# A nanobody against a fungal ACB domain, mutation by mutation

The target is an ACB domain-containing protein from Pleosporineae, a group of fungi; domains of this family bind acyl-CoA, an activated form of fatty acids. The binder is a nanobody of 121 residues. No binding has been measured for anything described here: the structures and the outcomes alike are computed.

Target: MPGAKYTETYKKVSAMGEKLKAAGKQGPSNDEQLHLYAYAKVAEGKDFSEAKKPGMFDLAGKAKYNKWKEVVEANTSAKEAEDKYVELGEQLLAKHDN

Starting design: QVQLQESGGGLEQPGGSLRLSCATSGVISRLLAIGWYRQAPGKQRELVATFRLGLPIYYADFVEGRFTISRDNAKNTVYLQMNGLRPEDTAVYYCHAYRLWFIGDGGDNYWGQGTQVTVSS

Predicted starting complex, target first:
């Protein structure tokens, strides 16, 4: 079960994302978004062996699946993923000044 | 949000040409895909041609060299040059953009309102 700091950061980052999307702003880079996605999956203990394989033309799903696989294959622990999510999330919150 | 506005549709004779334009509000170099779909009466919407980030341009088999997709990044505009038009090309043509978004398992799709292309027999 993820810790309180991760949970707080996840909520803030999600809210930031919704505000940026509503305002039509670009927000985090594609790579930053992929890392947020992948670290969240691993931090929450999601089992990559049960991940839905993306369809042939689903570029976003494919990128997300591949980044999640990369984080898993690097032997990233759930706790390490929490810490990396928080670090990246806090940087993005500071940068995108909502 | 990414906003898409198509133009350039109309009525044409078989063998004729049309150029469709799609003006976007977003920077097209960051999108995962931007291109064209079409939907003929009674048929499902189908992909015609699209740019894909980091991949070659995709053309559906039925295009067979008759259509060319292009873009002007400075104007944030994507074009579909349609040559050798046939009655079966009659459809509403939609501009489509696809972007990455970190929430959820997929991406976000954006569609224009469509522009009618009619090729008389």
């Amino acid at each position: 079960m993820p810790g309180a700091k991760y949970t707080e950061t996840y909520k803030k980052v999600s809210a930031m994302g919704e505000k940026l999307k509503a305002a039509g702003k670009q927000g985090p880079s594609n790579d930053e978004q992929l890392h947020l996605y992948a670290y969240a999956k691993v931090a929450e203990g999601k089992d990559f062996s049960e991940a839905k394989k993306p369809g042939m033309f689903d570029l976003a799903g494919k990128a997300k699946y591949n980044k999640w696989k990369e984080v898993v294959e690097a032997n990233t622990s759930a706790k390490e993923a929490e810490d990396k999510y928080v670090e990246l999330g806090e940087q993005l919150l500071a940068k995108h000044d909502n | 949000q990414v906003q898409l506005q198509e133009s350039g549709g109309g009525l044409e004779q078989p063998g004729g040409s049309l150029r469709l334009s799609c003006a976007t509000s977003g920077v097209i170099s960051r999108l995962l895909a931007i291109g064209w779909y079409r939907q003929a009466p009674g048929k499902q919407r189908e992909l015609v041609a699209t740019f894909r980030l980091g991949l070659p341009i995709y053309y559906a088999d039925f295009v067979e060299g008759r259509f060319t997709i292009s873009r002007d990044n400075a104007k944030n505009t994507v074009y579909l040059q349609m040559n050798g038009l046939r009655p079966e090309d009659t459809a509403v043509y939609y501009c489509h953009a696809y972007r990455l978004w970190f929430i959820g398992d997929g991406g976000d799709n954006y569609w224009g309102q469509g522009t009618q292309v009619t090729v008389s027999s």

Residues are numbered sequentially along each chain. The site on the target is mostly helical, with a loop from G24 to S29 and another from M56 to D58. It mixes greasy patches (L34, L36, L59, A60) with lysines (K21, K41, K62, K64). The nanobody covers it mainly with CDR3, residues 98 to 108 in particular, helped by R30 and L32 of CDR1 and R52 of CDR2. Each trial below changes the reference, meaning the best design so far.

## R30T + G106D

In CDR1, the binder's R30 lies along Q26 of the target, its side chain hydrogen-bonds to the backbone of G27, and its own backbone bonds to N30. In CDR3, G106 offers a backbone hydrogen bond to K64. What happens if R30 becomes threonine and G106 becomes aspartate?

The double mutant scores far below the reference, which stays as it was. The modelled complex no longer settles into a reliable arrangement, so there are no new contacts to read. Threonine is shorter than arginine and uncharged, which may cost the grip on the loop, but the two mutations cannot be separated.

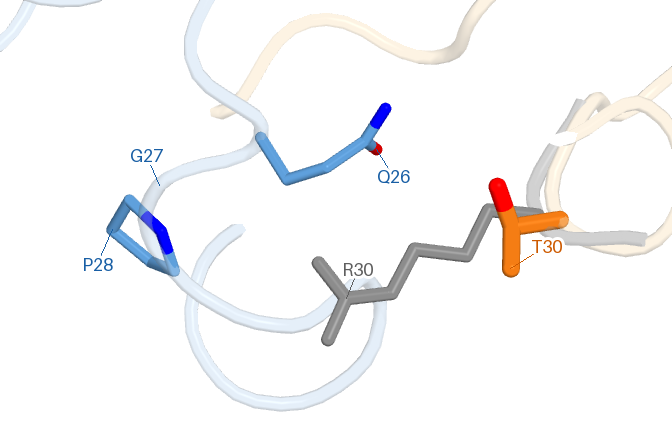
Close-up of R30T, laid onto the pose of the earlier design, with the old side chain in gray, the new one in orange and target residues Q26, G27 and P28 in blue. Throughout, dashed lines are the polar contacts of just the one model drawn; only those that persist from model to model count as bonds in the text.

## Y98I + G104V

Y98 opens the contact stretch of CDR3, hydrogen-bonding to the target's D58 and resting against L59 and A60. G104, further along, makes a backbone hydrogen bond to K64. Can isoleucine and valine take their places?

In silico, the pair underperforms the reference, which is kept. I98 still touches L59 but cannot hydrogen-bond through its side chain, and V104 is left with only a slight contact to K64. Nearby, D105 loses both its hydrogen bond to Y37 and its salt bridge with K41, while W101 shifts from G17 to L20. Those lost polar contacts probably matter, though which mutation causes them is unclear.

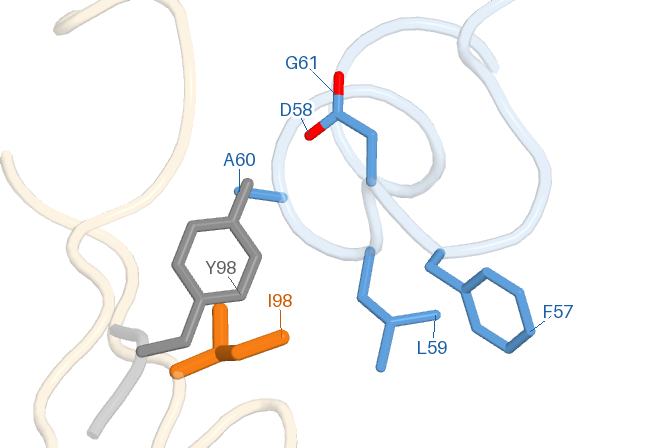
Close-up of Y98I with target residues F57, D58, L59, A60 and G61.

## L53R

L53, in CDR2, sits at the edge of the interface and makes only a slight contact with the target's N30. Does a long, positively charged side chain find more to do there?

Predicted affinity is about level with the reference, so L53 stays. R53 grazes L59 instead of N30, and I103 picks up a contact with E18. One marginal contact replaces another, which probably explains why so little changes.

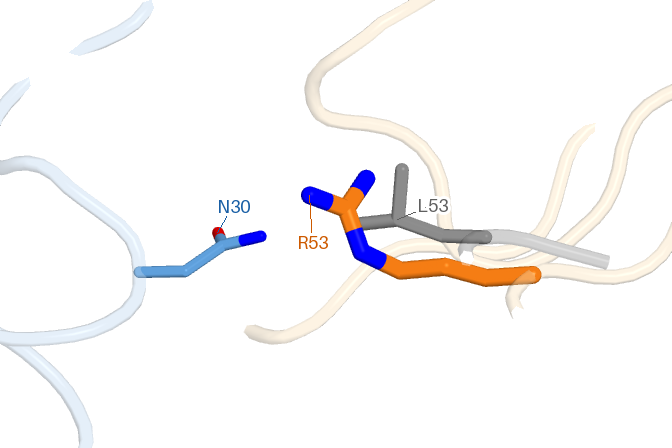
Close-up of L53R with target residue N30.

## Y98E

Position 98 returns, this time alone. The reference has Y98 bonded to D58 and packed on L59 and A60. Glutamate would bring a negative charge close to D58, which is also negative. Is that a fatal clash?

It is not: the mutant is expected to be a stronger binder than the reference, and Y98E is carried forward. The E98 side chain hydrogen-bonds to the backbone of L59 and A60 and still packs on L59, while L47 of the framework gains a contact with F57. The new hydrogen bonds plausibly outweigh the repulsion from D58.

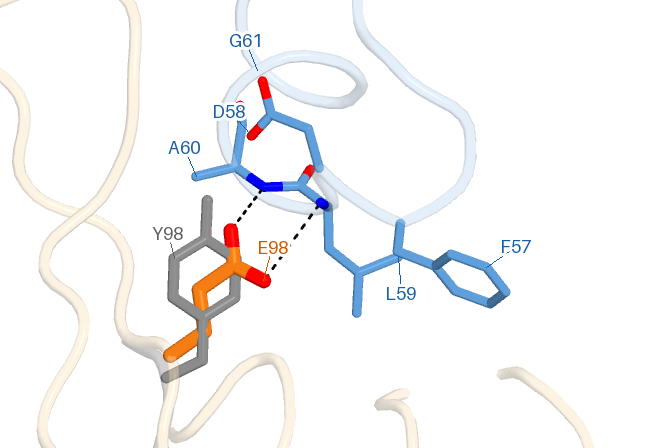
Close-up of Y98E with target residues F57, D58, L59, A60 and G61.

## A33G

A33, in CDR1, just reaches L59 of the target. How much does its single methyl group contribute?

Almost nothing, it seems: the variant scores level with the reference, and A33 is retained. G33 has the same slight contact with L59. The side chain removed is tiny, which fits the flat result.

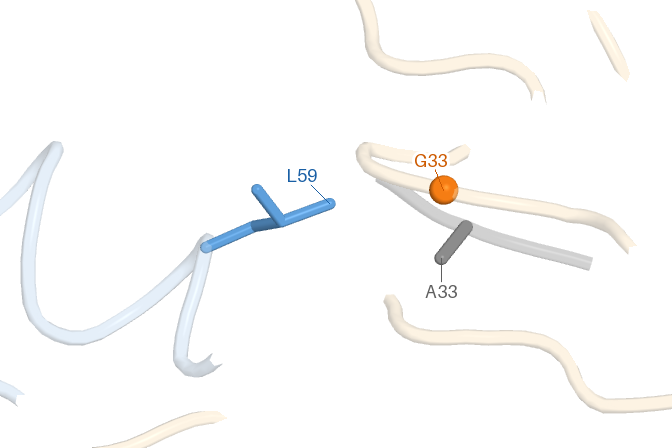
Close-up of A33G with target residue L59.

## I28L + E98Y + W101Y

I28, in CDR1, has no steady contact with the target. E98 holds the backbone of L59 and A60. W101, in CDR3, packs on G17 and K21 and makes a backbone hydrogen bond to K64. What if leucine replaces I28 and tyrosine replaces the other two?

The triple mutant is predicted to bind far more weakly, and the reference is unchanged. L28 still touches nothing steadily. Y98 packs on L59 and A60 but no longer bonds to their backbone, and Y101 keeps only K21. In CDR1, V27 and R30 both leave Q26, R30 moves to S29, and L32 loses L59. Losing the bonds of E98 is a likely part of the cost, since Y98E alone is favored, but the size of the drop cannot be shared out.

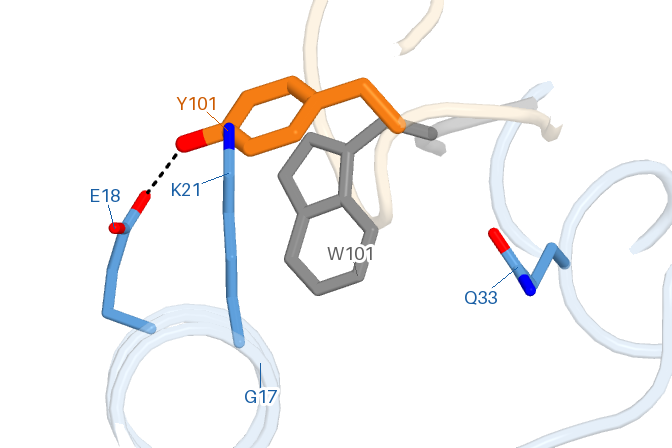
Close-up of W101Y with target residues G17, E18, K21 and Q33.

## A33G + G54D + W101A

A33 barely meets L59, G54 in CDR2 has no steady contact, and W101 packs on G17 and K21 besides its backbone bond to K64. What follows from trimming A33 and W101 while giving CDR2 an acid?

This combination outperforms the reference in silico, and all three mutations are carried forward. A101 gives up the packing but keeps the backbone bond to K64. G33 stays marginal, and D54 still has no steady contact. F102 gains P28 while losing L36 and its backbone bond to Q33. More contacts vanish than appear, so they do not explain the gain; A33G changed little alone, but that does not settle how the credit divides.

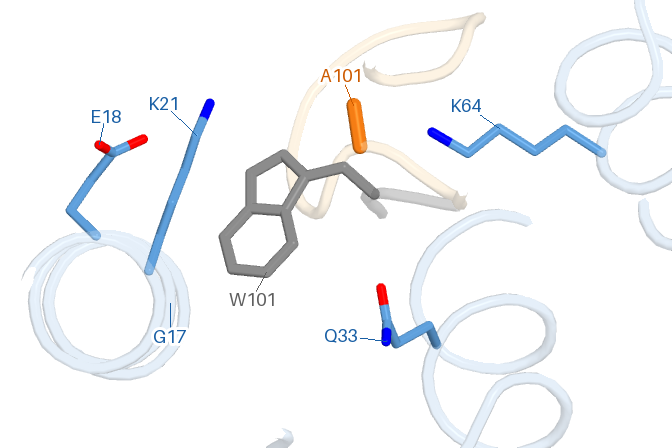
Close-up of W101A with target residues G17, E18, K21, Q33 and K64.

## D105A

D105, in CDR3, hydrogen-bonds to Y37 and forms a salt bridge with K41. How much rests on this one acid?

A great deal: the alanine variant falls far below the reference, and D105 stays. A105 only brushes K64, and the neighboring A101 loses its backbone bond to that lysine. F102 gains M16 and L36, without rescuing the score. Alanine has neither charge nor polar group to offer K41 and Y37, the probable cause of the fall.

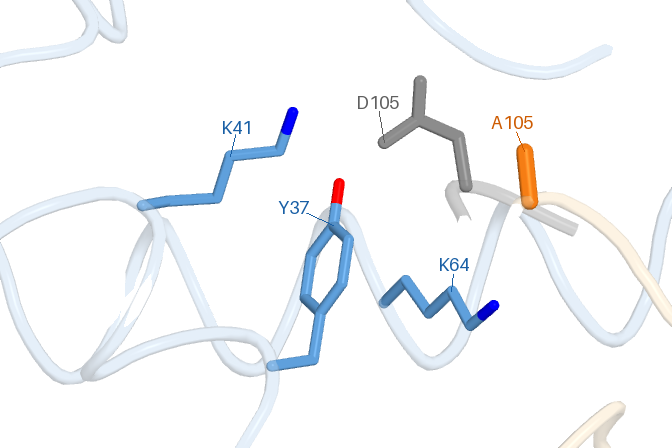
Close-up of D105A with target residues Y37, K41 and K64.

## Y110G

Y110 lies near the end of CDR3 and has only a slight contact with K21. Is it dispensable?

Apparently not, for the glycine variant is expected to be a weaker binder, and the reference stands. G110 has no steady contact, but so small a loss hardly explains the result. Glycine is more flexible than tyrosine, so the loop itself may be less well held.

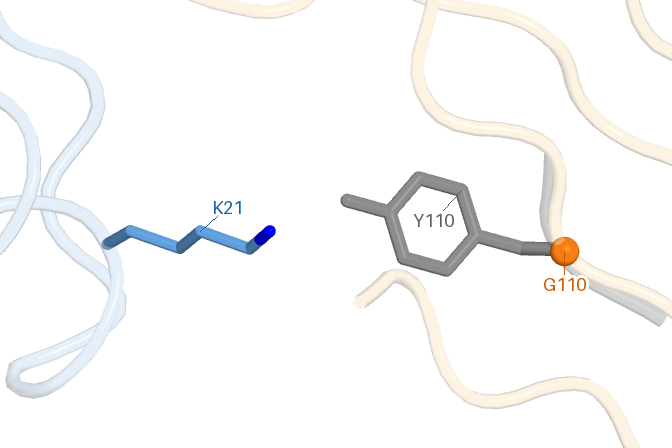
Close-up of Y110G with target residue K21.

## A101D + G107W

A101 contributes its backbone bond to K64, and G107, also in CDR3, barely meets A60. Would an acid at 101 and a large aromatic at 107 exploit the surface better?

Predicted affinity is far lower, and neither mutation is kept. Yet D101 forms a salt bridge with K21, and W107 packs on D58 and A60. A101's backbone bond to K64 is gone, but the contacts as a whole do not account for so large a fall.

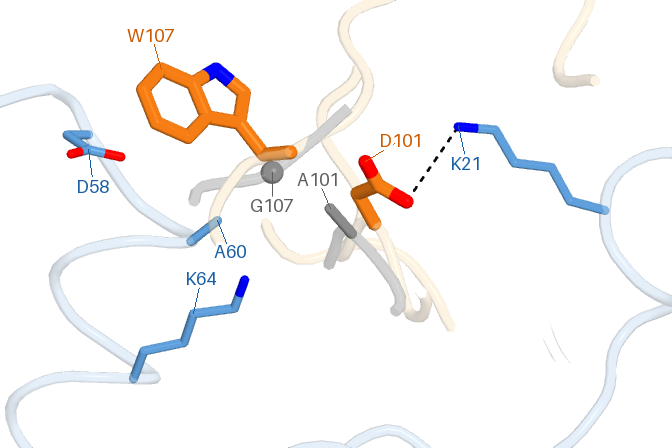
Close-up of A101D and G107W with target residues K21, D58, A60 and K64.

## G104Y

G104 meets the target through its backbone bond to K64. Does it have room for a tyrosine?

The variant scores far below the reference, so the glycine remains. Y104 keeps the bond to K64 and adds a hydrogen bond to E18, and F102 gains M16 and L36. D105, however, loses its bond to Y37. The bulk of tyrosine probably disturbs its neighbor.

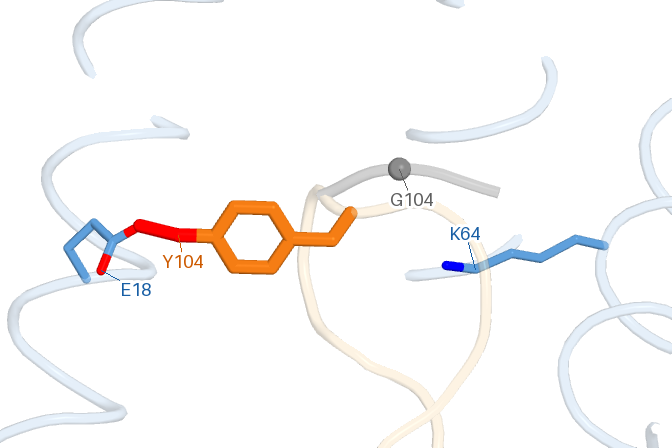
Close-up of G104Y with target residues E18 and K64.

## G33A + E98Y + A101Y

G33 barely touches L59, E98 bonds to the backbone of L59 and A60, and A101 bonds through its backbone to K64. What if 33 and 98 revert to their starting residues while 101 takes a tyrosine?

In silico the trio underperforms the reference by a wide margin, and none of it is adopted. No dependable pose emerges, so contacts offer no explanation. Losing the bonds of E98 may contribute, but the mutations act together here.

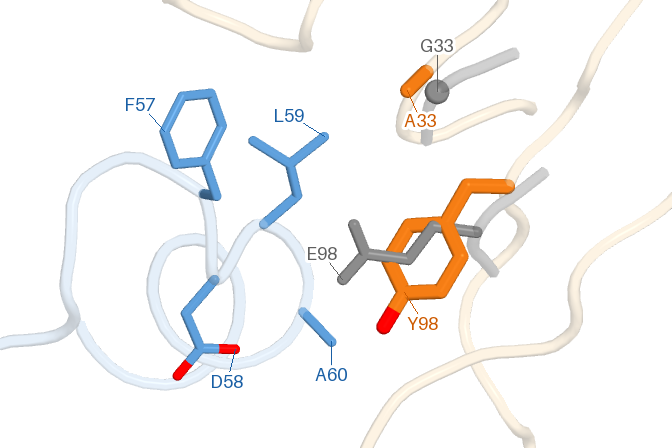
Close-up of E98Y and G33A with target residues F57, D58, L59 and A60.

## G33R

With glycine at 33, there is only a faint contact with L59. Can arginine turn it into a real one?

It does, and still the variant is predicted to be a weaker binder; G33 stays. R33 packs on L59, but a charged side chain against a greasy one is a poor match, which may be why the extra contact does not pay.

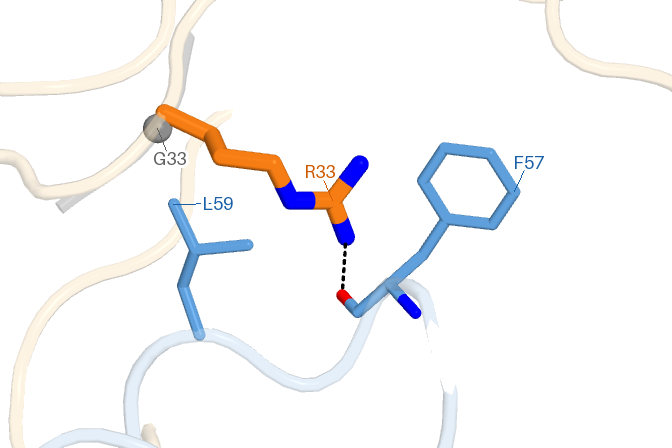
Close-up of G33R with target residues F57 and L59.

## G33M + L100H

L100, at the heart of CDR3, packs on N30, Q33, L34, A60 and K64, while G33 only grazes L59. What do methionine at 33 and histidine at 100 do?

The pair scores far below the reference, which is retained. The model gives no trustworthy pose. Histidine is more polar than leucine and probably suits L34 and A60 less well, though G33M may share the blame.

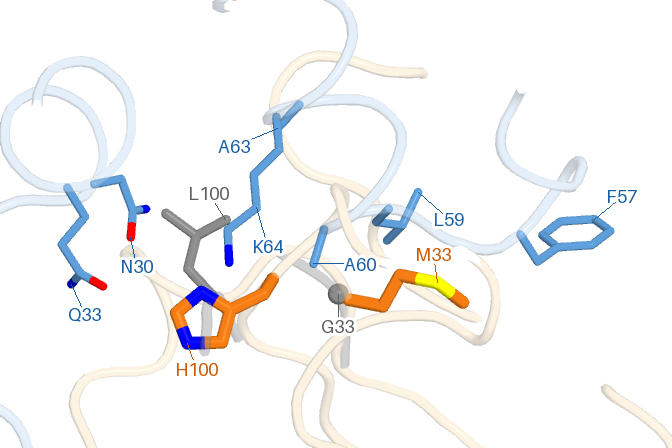
Close-up of L100H and G33M, laid onto the pose of the earlier design, with target residues N30, Q33, F57, L59, A60, A63 and K64.

## Y58W + G104S

Y58, in CDR2, packs on F57, and G104 keeps its backbone bond to K64. Are tryptophan and serine, both modest changes, tolerated?

Together they are expected to give a weaker binder, so the reference does not move. W58 still packs on F57 and S104 still bonds to K64. The contacts therefore leave the loss unexplained.

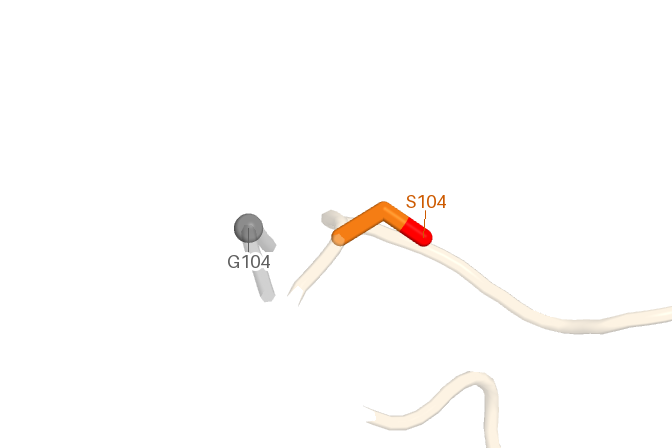
Close-up of G104S, with no target residue close enough to be drawn.

## L55G + I103V

L55, in CDR2, only brushes L59 and K62, and I103, in CDR3, packs on S14. Both would become smaller. Does the interface suffer?

On the contrary, the double mutant scores above the reference, and both mutations are carried forward. V103 still packs on S14, and G55 touches nothing steadily. Next to it, D54 now forms a salt bridge with K62, although R52 comes near that same lysine with a like charge. The new salt bridge is a plausible source of the gain, but the two mutations are not isolated.

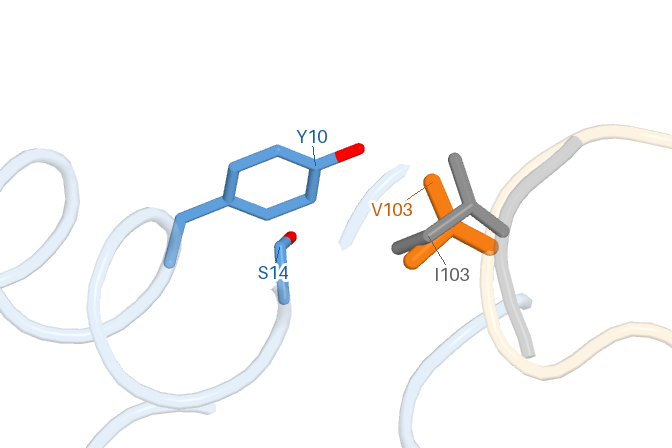
Close-up of I103V with target residues Y10 and S14.

## G33Y + G106F

G33 has its slight contact with L59, and G106 its backbone bond to K64. Can both glycines give way to large aromatics?

Predicted affinity drops far below that of the reference, and both glycines stay. No reliable pose is found. Bulk at two tight spots is a likely reason, with no way to tell which matters more.

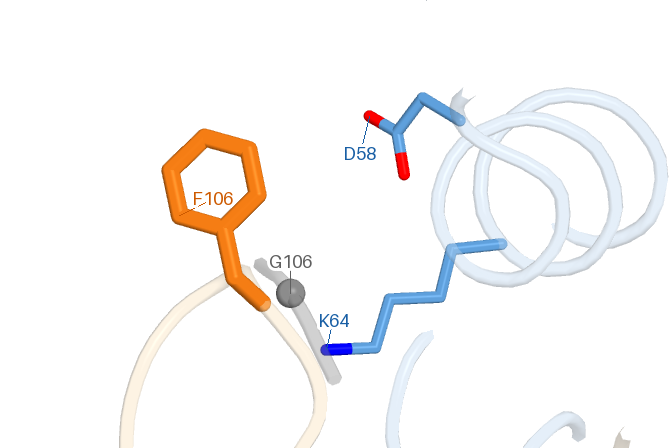
Close-up of G106F with target residues D58 and K64.

## The final design

The last reference is the overall best, and it is predicted to bind far more strongly than the starting design. It carries A33G, G54D, L55G, Y98E, W101A and I103V.

Final design: QVQLQESGGGLEQPGGSLRLSCATSGVISRLLGIGWYRQAPGKQRELVATFRLDGPIYYADFVEGRFTISRDNAKNTVYLQMNGLRPEDTAVYYCHAERLAFVGDGGDNYWGQGTQVTVSS

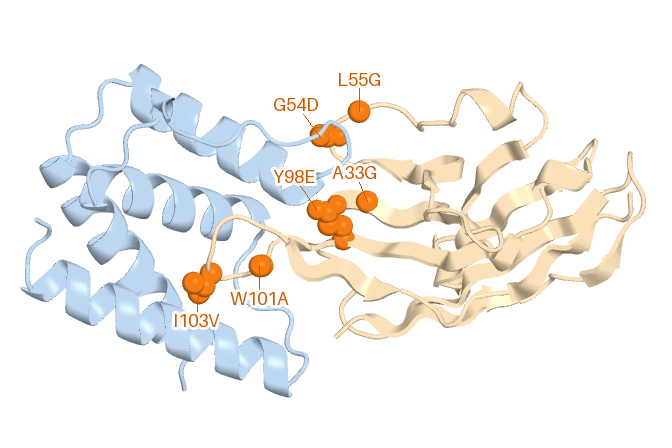
The whole final complex, target in pale blue and binder in pale orange, with the side chains that differ from the start as orange spheres.

## What this target wants from a binder

The predictions favor a CDR3 that combines acids, a greasy center and small residues. D105 has the clearest case: it pairs with K41 and Y37, and removing it alone is very costly. D108 pairs with K21 in the final model but is never tested. At 98, glutamate is favored over tyrosine, apparently because it reaches the backbone of L59 and A60.

L100 and F102 fill the greasy part of the site. Histidine at 100 fails, though only alongside G33M, and F102 is never changed. At 103, valine serves at least as part of a favored pair.

Positions 104 and 106 are best left as glycine, each bonding to K64 through its backbone. Tyrosine at 104 fails alone; the other replacements at either position fail in company, so the doubt there is larger. At 101, alanine belongs to a favored combination, while tyrosine and aspartate appear only in losing ones.

Outside CDR3, R30 is worth keeping for its hold on the loop around Q26 and G27, though its one replacement came with G106D. Position 33 wants to stay small: alanine and glycine are equivalent in the single test, and arginine is worse. An acid at 54 can meet K62, a contact seen only once L55G and I103V are present.

What to avoid is bulk at the CDR3 glycines, loss of the acid facing K41, and the assumption that more contacts mean a better design. Several variants here gain contacts and still score lower.